# A nanobody against a bacterial DUF4258 protein

The starting design was a 122-residue nanobody that rested all three of its binding loops, CDR1 to CDR3, on a bacterial DUF4258 domain-containing protein. Every structure and outcome here is a computational prediction, and none comes from an assay.

Target: MFFGSLQVLSLFQSCEWYILLKDVMASVENGKVVEYYPEYPKGPCVLVLQKNREGNPIHVVWGIPKNAFSPAVLVTAYKPDPLIWSDDFMERRK

Starting design: QVQLVESGGGSVQPGESLRLSCQASGRIDNFAIMAWYRQAPGKQRELVARIIARTYIEYGDSAWGRFTISRDNTRNTVYLQMTSLNVEDTAVYYCNGERLSFSAPPTFKDYWGRGTQVTVSS

Predicted complex (target, then binder):
């Protein structure tokens, strides 16, 4: 189920599993908030660490709507790169 | 449902410090925003401070330079360290949180505590 201008992107799939919209939606309340992007061109958004049903990590970017009653905007989702992100995918490697 | 409970309020003299705590009944690491608001008698509720994601902080005009917000996700607690208090800081202080909820459509939902009174007087 998509609301607003949503797209789910599957970028550089190097393993045999894919990011499914249903897994992103089902894990939305169990995610951990990672980063805030106040200057994103289409509005502020947050990066959330979510997981599919098998425990595979998904980074999901959620747009924060200007109006409190508007739905959250699913901006993008991707597999976090372990060369860029810490083992728990919560911090960028230095 | 997550409940937010404030503590640490009380009466102090001008120039003194207080630390407010907001204890959540559940995890807060899925909250995009945690914040403190206040409402003085006869005034509108105003933002004191908010922390967005893990480290991005915004302060309201009244708090700038004197108050510090922090969050401890392992203790499910948000703090407001208040220093150099004056009479105009007398208010009820409210903990607020926003998190993404599964709904159709998904939304950021607000949670509010009951408030804790801070009184600054001679």

Residues are numbered sequentially along each chain, not by an antibody scheme. In CDR1, D29 made a backbone hydrogen bond with the target's strand at V33, while R27 bonded to the backbone of target N30 and G31. CDR2 lay against target Y36, and its R54 formed a salt bridge with target E91. CDR3 spread over a largely nonpolar surface that included the target's M25, V28, W62 and A72.

Each candidate made one or more replacements in the working design, the best binder so far, and was compared with it.

## CDR3 beside the target's helix

The first replacement was F102→Y, at a ring that lay against target M25, V28 and E29 and made a backbone hydrogen bond to E29. It was predicted to weaken binding. Tyrosine kept those contacts and binder F108 gained target V46, so the contacts did not explain the loss.

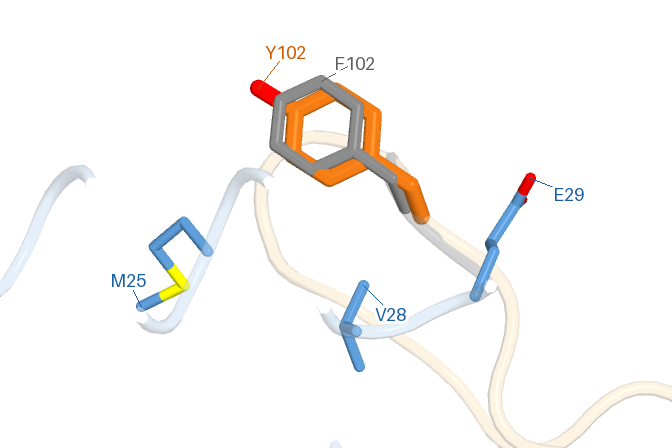
F102→Y beside target M25, V28 and E29, with the old side chain gray, the new one orange and target residues blue. Each close-up shows one of several predicted models, with close polar atoms joined by dashes; the description keeps to bonds found in a majority of the models.

P106→V changed a proline that touched target M25 and paired its backbone with target A72. The variant's modelled binding outperformed the starting design's, and it became the working design. Valine retained both interactions and added target V28 and W62, probably because its branched side chain filled the nonpolar hollow more fully. Binder R54 and F108 also adjusted their contacts.

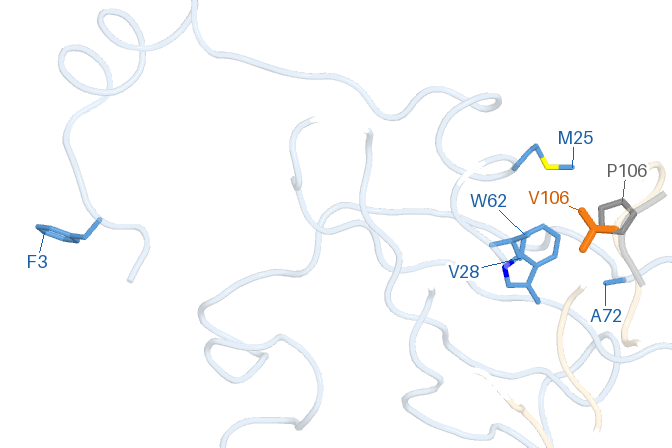
P106→V among target M25, V28, W62 and A72.

V106→L then enlarged the side chain touching target M25, V28 and W62. This was expected to lower affinity, so valine stayed. Leucine held W62 and leaned on A72 but lost M25 and V28, suggesting that shape mattered more here than extra bulk.

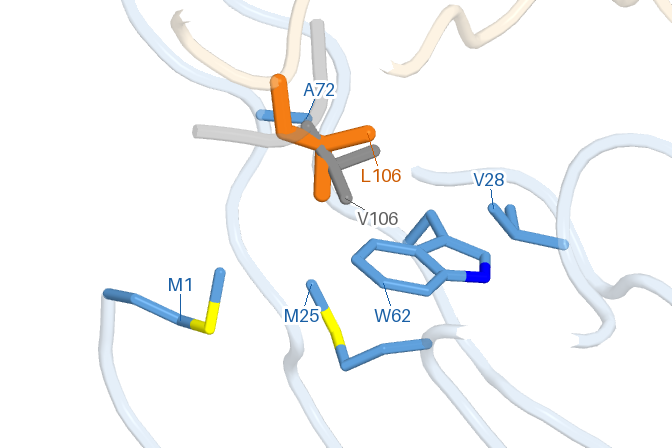
V106→L among target M25, V28, W62 and A72.

## CDR2 and the surface around target Y36

A53→P altered a small residue tucked against target E35 and Y36. It weakened predicted binding sharply and was dropped. No reliable pose emerged, though proline's rigid ring and missing amide hydrogen may have been incompatible with this turn.

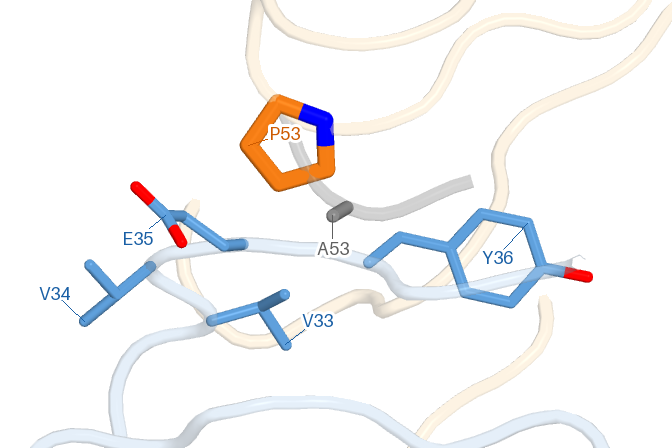
A53→P beside the target strand from V33 to Y36.

Next door, I52→R put a charge where isoleucine had rested on target Y36. The variant's computed binding underperformed the working design's. Arginine still reached Y36, but binder A32 lost target V46 and binder V106 lost target M25. The long, charged side chain may have nudged the nanobody out of register.

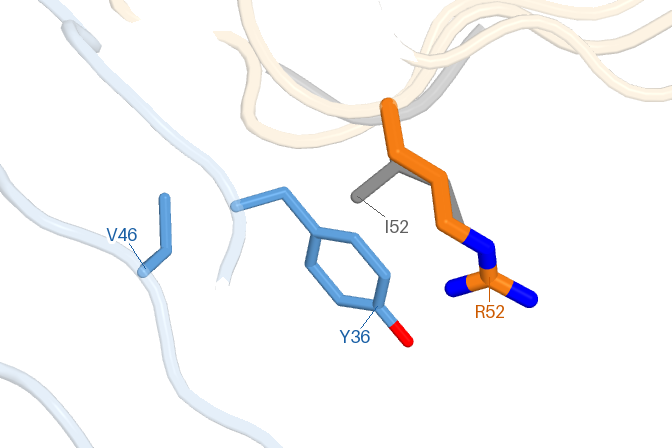
I52→R near target Y36 and V46.

One candidate combined I52→A, L100→N, F102→P and T107→I. The old residues had touched, respectively, target Y36, V28 and W62, M25 and E29, and the fringe of S70 to A72. The set was expected to lower affinity greatly and was discarded. Its placement was uncertain; stripping three large nonpolar side chains at once was a plausible cause, but none could be singled out.

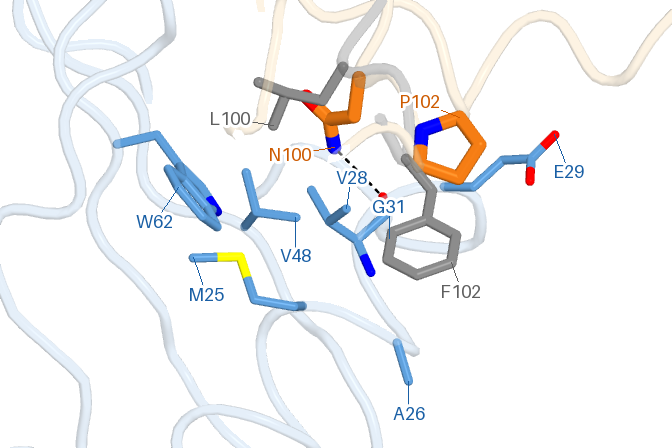
L100→N and F102→P near target M25, V28, E29 and W62.

## The flanks of CDR3

P105→L replaced a proline lying on target P71. It improved predicted binding and joined V106 in the working design. Leucine also touched only P71, leaving the gain unexplained by any new partner.

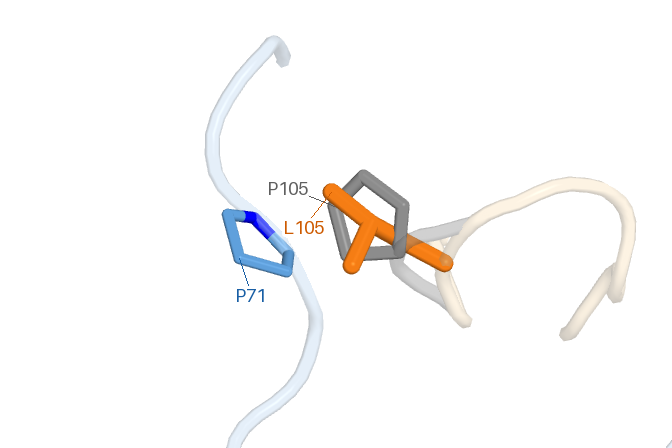
P105→L against target P71.

E98→M removed a charge from a position with no steady hold on the target. The variant's modelled binding paralleled the working design's, and glutamate stayed. Methionine found no steady partner either, which probably accounted for the tie.

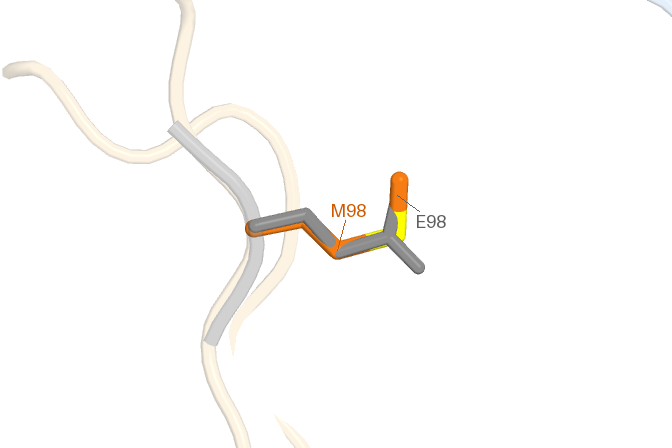
E98→M, with no target residue close enough to be drawn.

## CDR1 at the strand edge, and the tip of CDR3

D29→S changed the binder residue whose backbone paired with target V33. It was expected to lower affinity and was not kept. Serine preserved the pairing and touched target K32, but binder R27 lost its hold on target N30 and G31. Aspartate may have helped to organize the loop that presented R27.

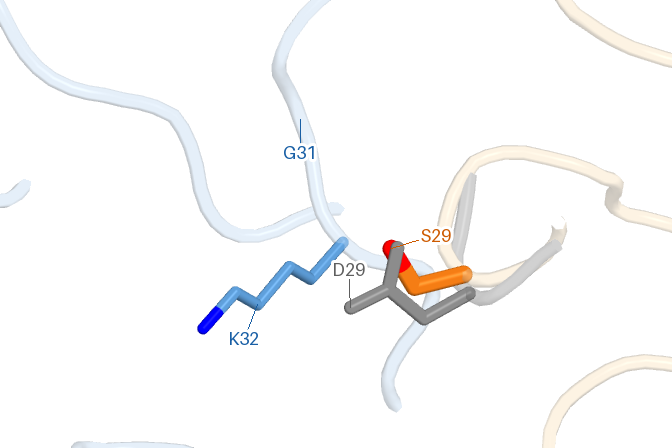
D29→S near target G31 and K32.

The next candidate joined D29→E, at that same pairing, with I57→K, which had no steady contact, L105→V, over target P71, and V106→P, in the hollow by target W62. Together they weakened predicted binding and were set aside. The new glutamate touched target K32, but R27 again let go, and P106 lacked valine's contact with target V28. Both losses echoed earlier candidates, so either could have contributed.

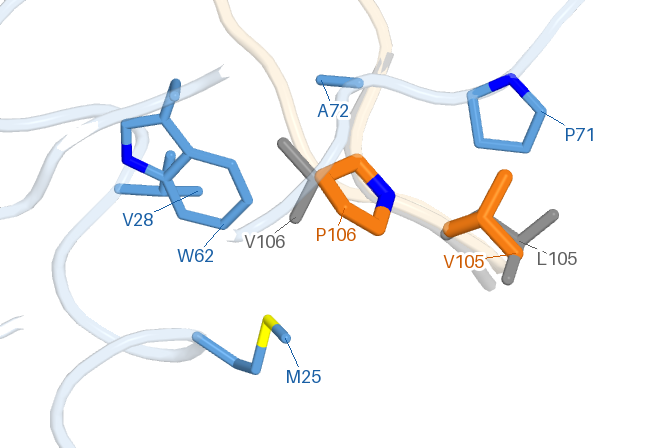
V106→P and L105→V near target M25, V28, W62, P71 and A72.

F102→Y was tried again, now with L105 and V106 present and the phenylalanine touching target M25 and E29. This time the variant's computed binding matched the working design's, which stayed unchanged. The contacts were the same, and the contrast with the first attempt suggested that the hydroxyl's cost depended on the surrounding loop.

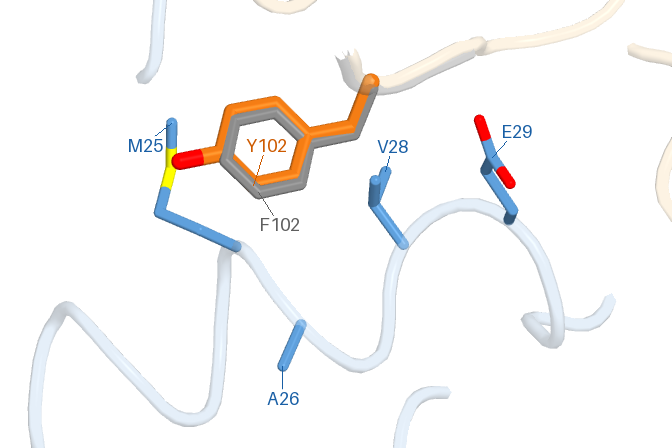
F102→Y beside target M25, A26, V28 and E29.

D29→P returned to the backbone pairing with target V33. It was expected to lower affinity greatly and was rejected. The pairing vanished along with R27's contacts, although binder R99 gained a hydrogen bond to the backbone of target E29. Proline cannot donate a backbone hydrogen bond, which may be why it fared worse than serine.

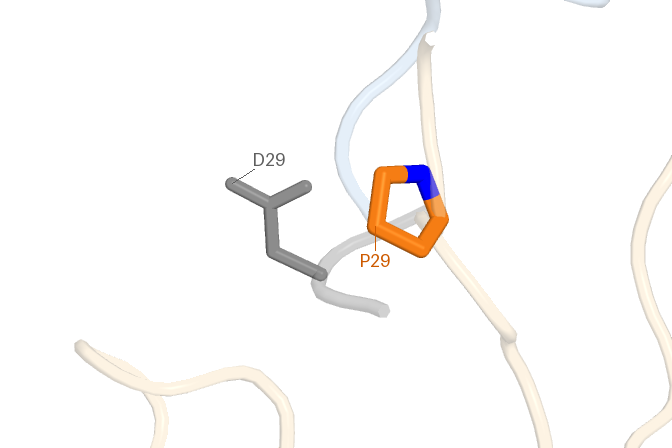
D29→P, with the old binder laid onto the new pose and no target residue close enough to be drawn.

L105→V was then tested alone, shortening the side chain on target P71. It had essentially no effect on predicted binding, and leucine stayed. Valine kept P71 while binder V106 gained a contact with target A72. This replacement was therefore unlikely to have caused the earlier combination's decline.

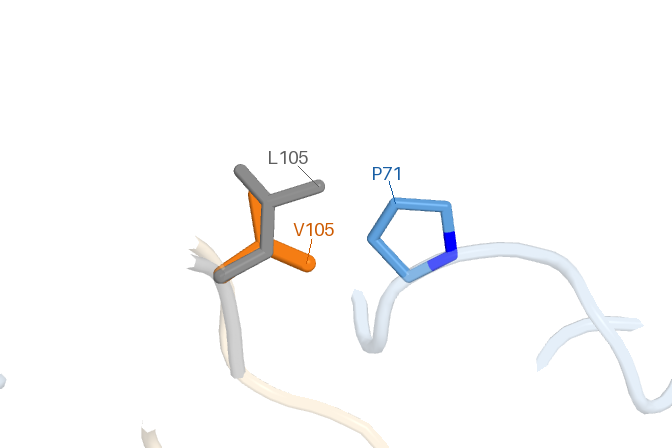
L105→V against target P71.

## Contacts across the loops

F31→K, Y56→F, S101→T and F102→S came together. Binder F31 had grazed target V33, Y56 had covered target Y36 and P38, S101 had hydrogen-bonded to target E29, and F102 had lain on target M25 and E29. The variant's modelled binding fell far below the working design's, and it was dropped. No dependable pose resulted. Losing the ring at 102 was one possible cause among the four.

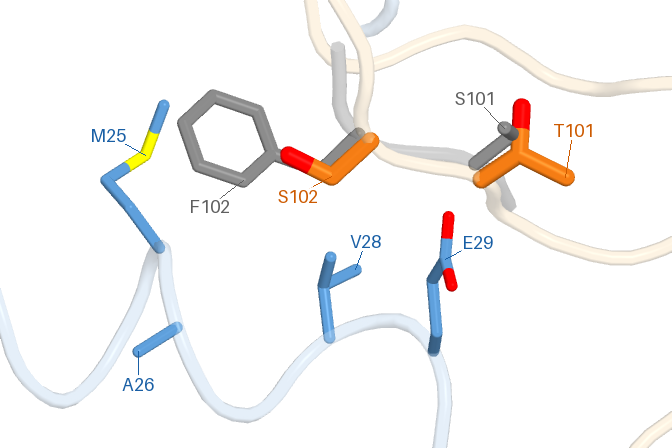
F102→S and S101→T near target M25, A26, V28 and E29.

Another candidate combined D29→P, R54→K, L100→I and L105→M. The old residues had engaged, in order, target V33, the group of V34, M90 and E91, the pair V28 and W62, and P71. The set was expected to lower affinity greatly and was not adopted. K54 kept the salt bridge and M105 kept P71, but I100 lost W62, and both P29 and R27 disengaged. Since D29→P had been very costly alone, it could have accounted for much of this.

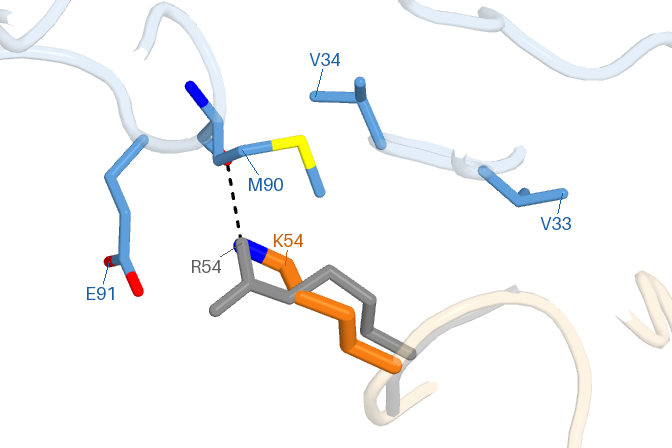
R54→K near target V33, V34, M90 and E91.

E98→M, F102→Y, L105→P and F108→W were all made in CDR3. Binder E98 had lacked a steady partner, F102 had touched target M25 and E29, L105 had touched target P71, and F108 had lain on target V46, I64, P65 and A72. The combination improved predicted binding, and all four entered the working design.

W108 gave up V46 and I64, but hydrogen-bonded to the backbone of target G63 and both packed and paired backbones with target F69. M98 now reached target I64, P65 and F69, Y102 added target A26, and P105 kept P71. Binder T107 and D110 engaged target S70 and F69, respectively. Tryptophan, whose ring can donate a hydrogen bond, may have drawn this target loop close enough for methionine to matter, but it was never tested alone.

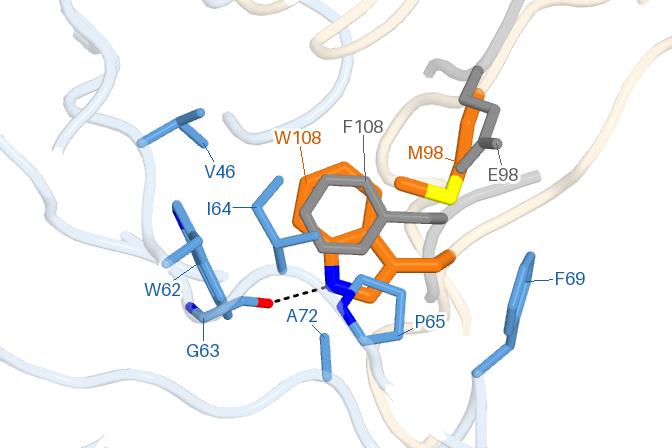
F108→W and E98→M near target G63, I64, P65, F69 and A72.

## The nonpolar contacts with target Y36 and W62

I52→L rearranged the branching of the side chain on target Y36. The variant's computed binding paralleled the working design's, so isoleucine stayed. Leucine kept the contact, suggesting that either medium-sized nonpolar residue served.

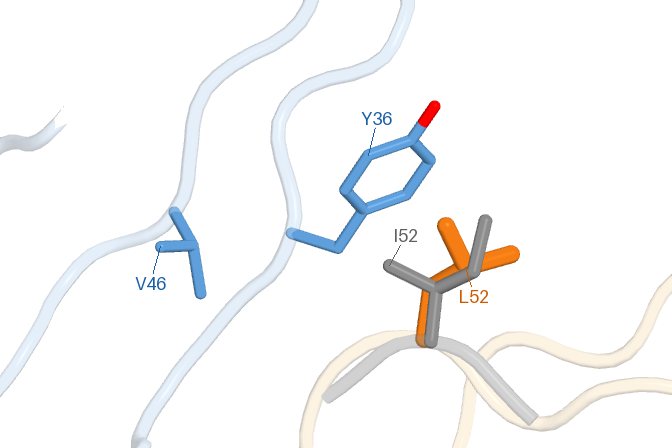
I52→L near target Y36 and V46.

F31→R, A32→L, L100→M and Y102→W changed residues that had, respectively, brushed target V33, touched V46, lain on V28 and W62, and covered M25, A26 and E29. The set was expected to lower affinity greatly and was discarded. M100 added target V48 and a few contacts appeared elsewhere, but R31 only skimmed the target, L32 lost V46, W102 lost A26, and binder R27 let go. Crowding in CDR1 may have displaced that loop, though no replacement was isolated.

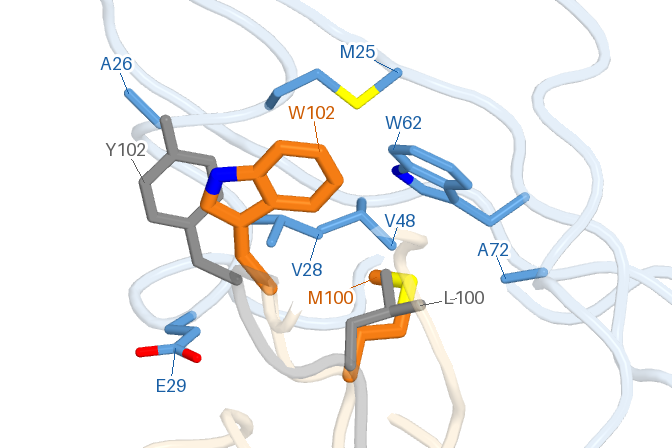
L100→M and Y102→W near target M25, A26, V28, E29, V48 and W62.

L100→T put a smaller, more polar residue where leucine had spanned target V28 and W62. It weakened predicted binding sharply, and leucine stayed. Threonine touched only W62, while binder M98, T107 and W108 each lost an interaction. Leucine probably anchored CDR3 as well as covering this patch.

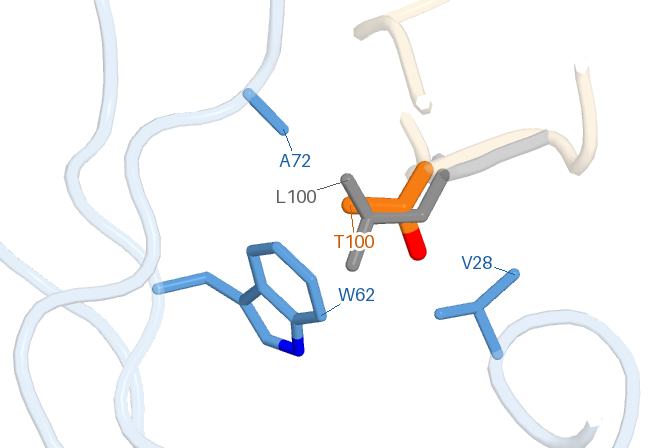
L100→T near target V28, W62 and A72.

## What the target wants from a binder

The best design overall carried E98→M, F102→Y, P106→V and F108→W, with position 105 back at proline. Its modelled interface was confident, and its predicted binding was far better than the starting design's.

Final design: QVQLVESGGGSVQPGESLRLSCQASGRIDNFAIMAWYRQAPGKQRELVARIIARTYIEYGDSAWGRFTISRDNTRNTVYLQMTSLNVEDTAVYYCNGMRLSYSAPVTWKDYWGRGTQVTVSS

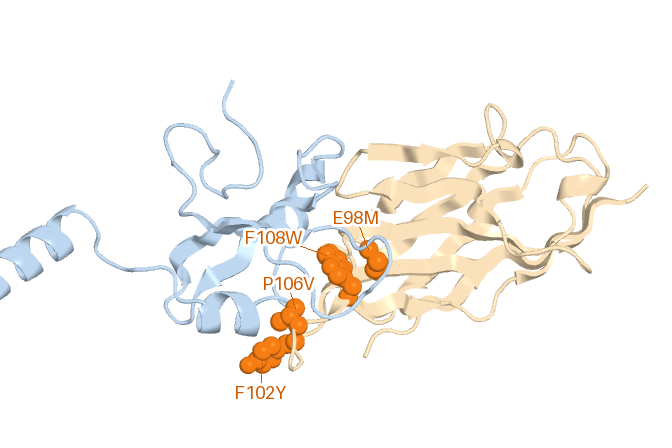
The whole final complex, with the target pale blue, the binder pale orange and side chains that differ from the start as orange spheres.

The predictions favor a well-fitted nonpolar core in CDR3, with leucine at 100 and valine at 106 against target V28 and W62, and an aromatic ring at 102 beside target M25. They favor W108 and M98 against the target's loop around P65 and F69, though only as part of a combination. Position 105 accepted several nonpolar residues over target P71.

In the other loops, the predictions favor D29 pairing with target V33 while R27 holds the neighboring turn, isoleucine or leucine at 52 against target Y36, and alanine at 53. A positive charge at 54 faced target E91, although its contribution was never isolated. The predictions argue against proline at binder positions 29 or 53, arginine at 52, leucine at 106, and a small polar residue at 100.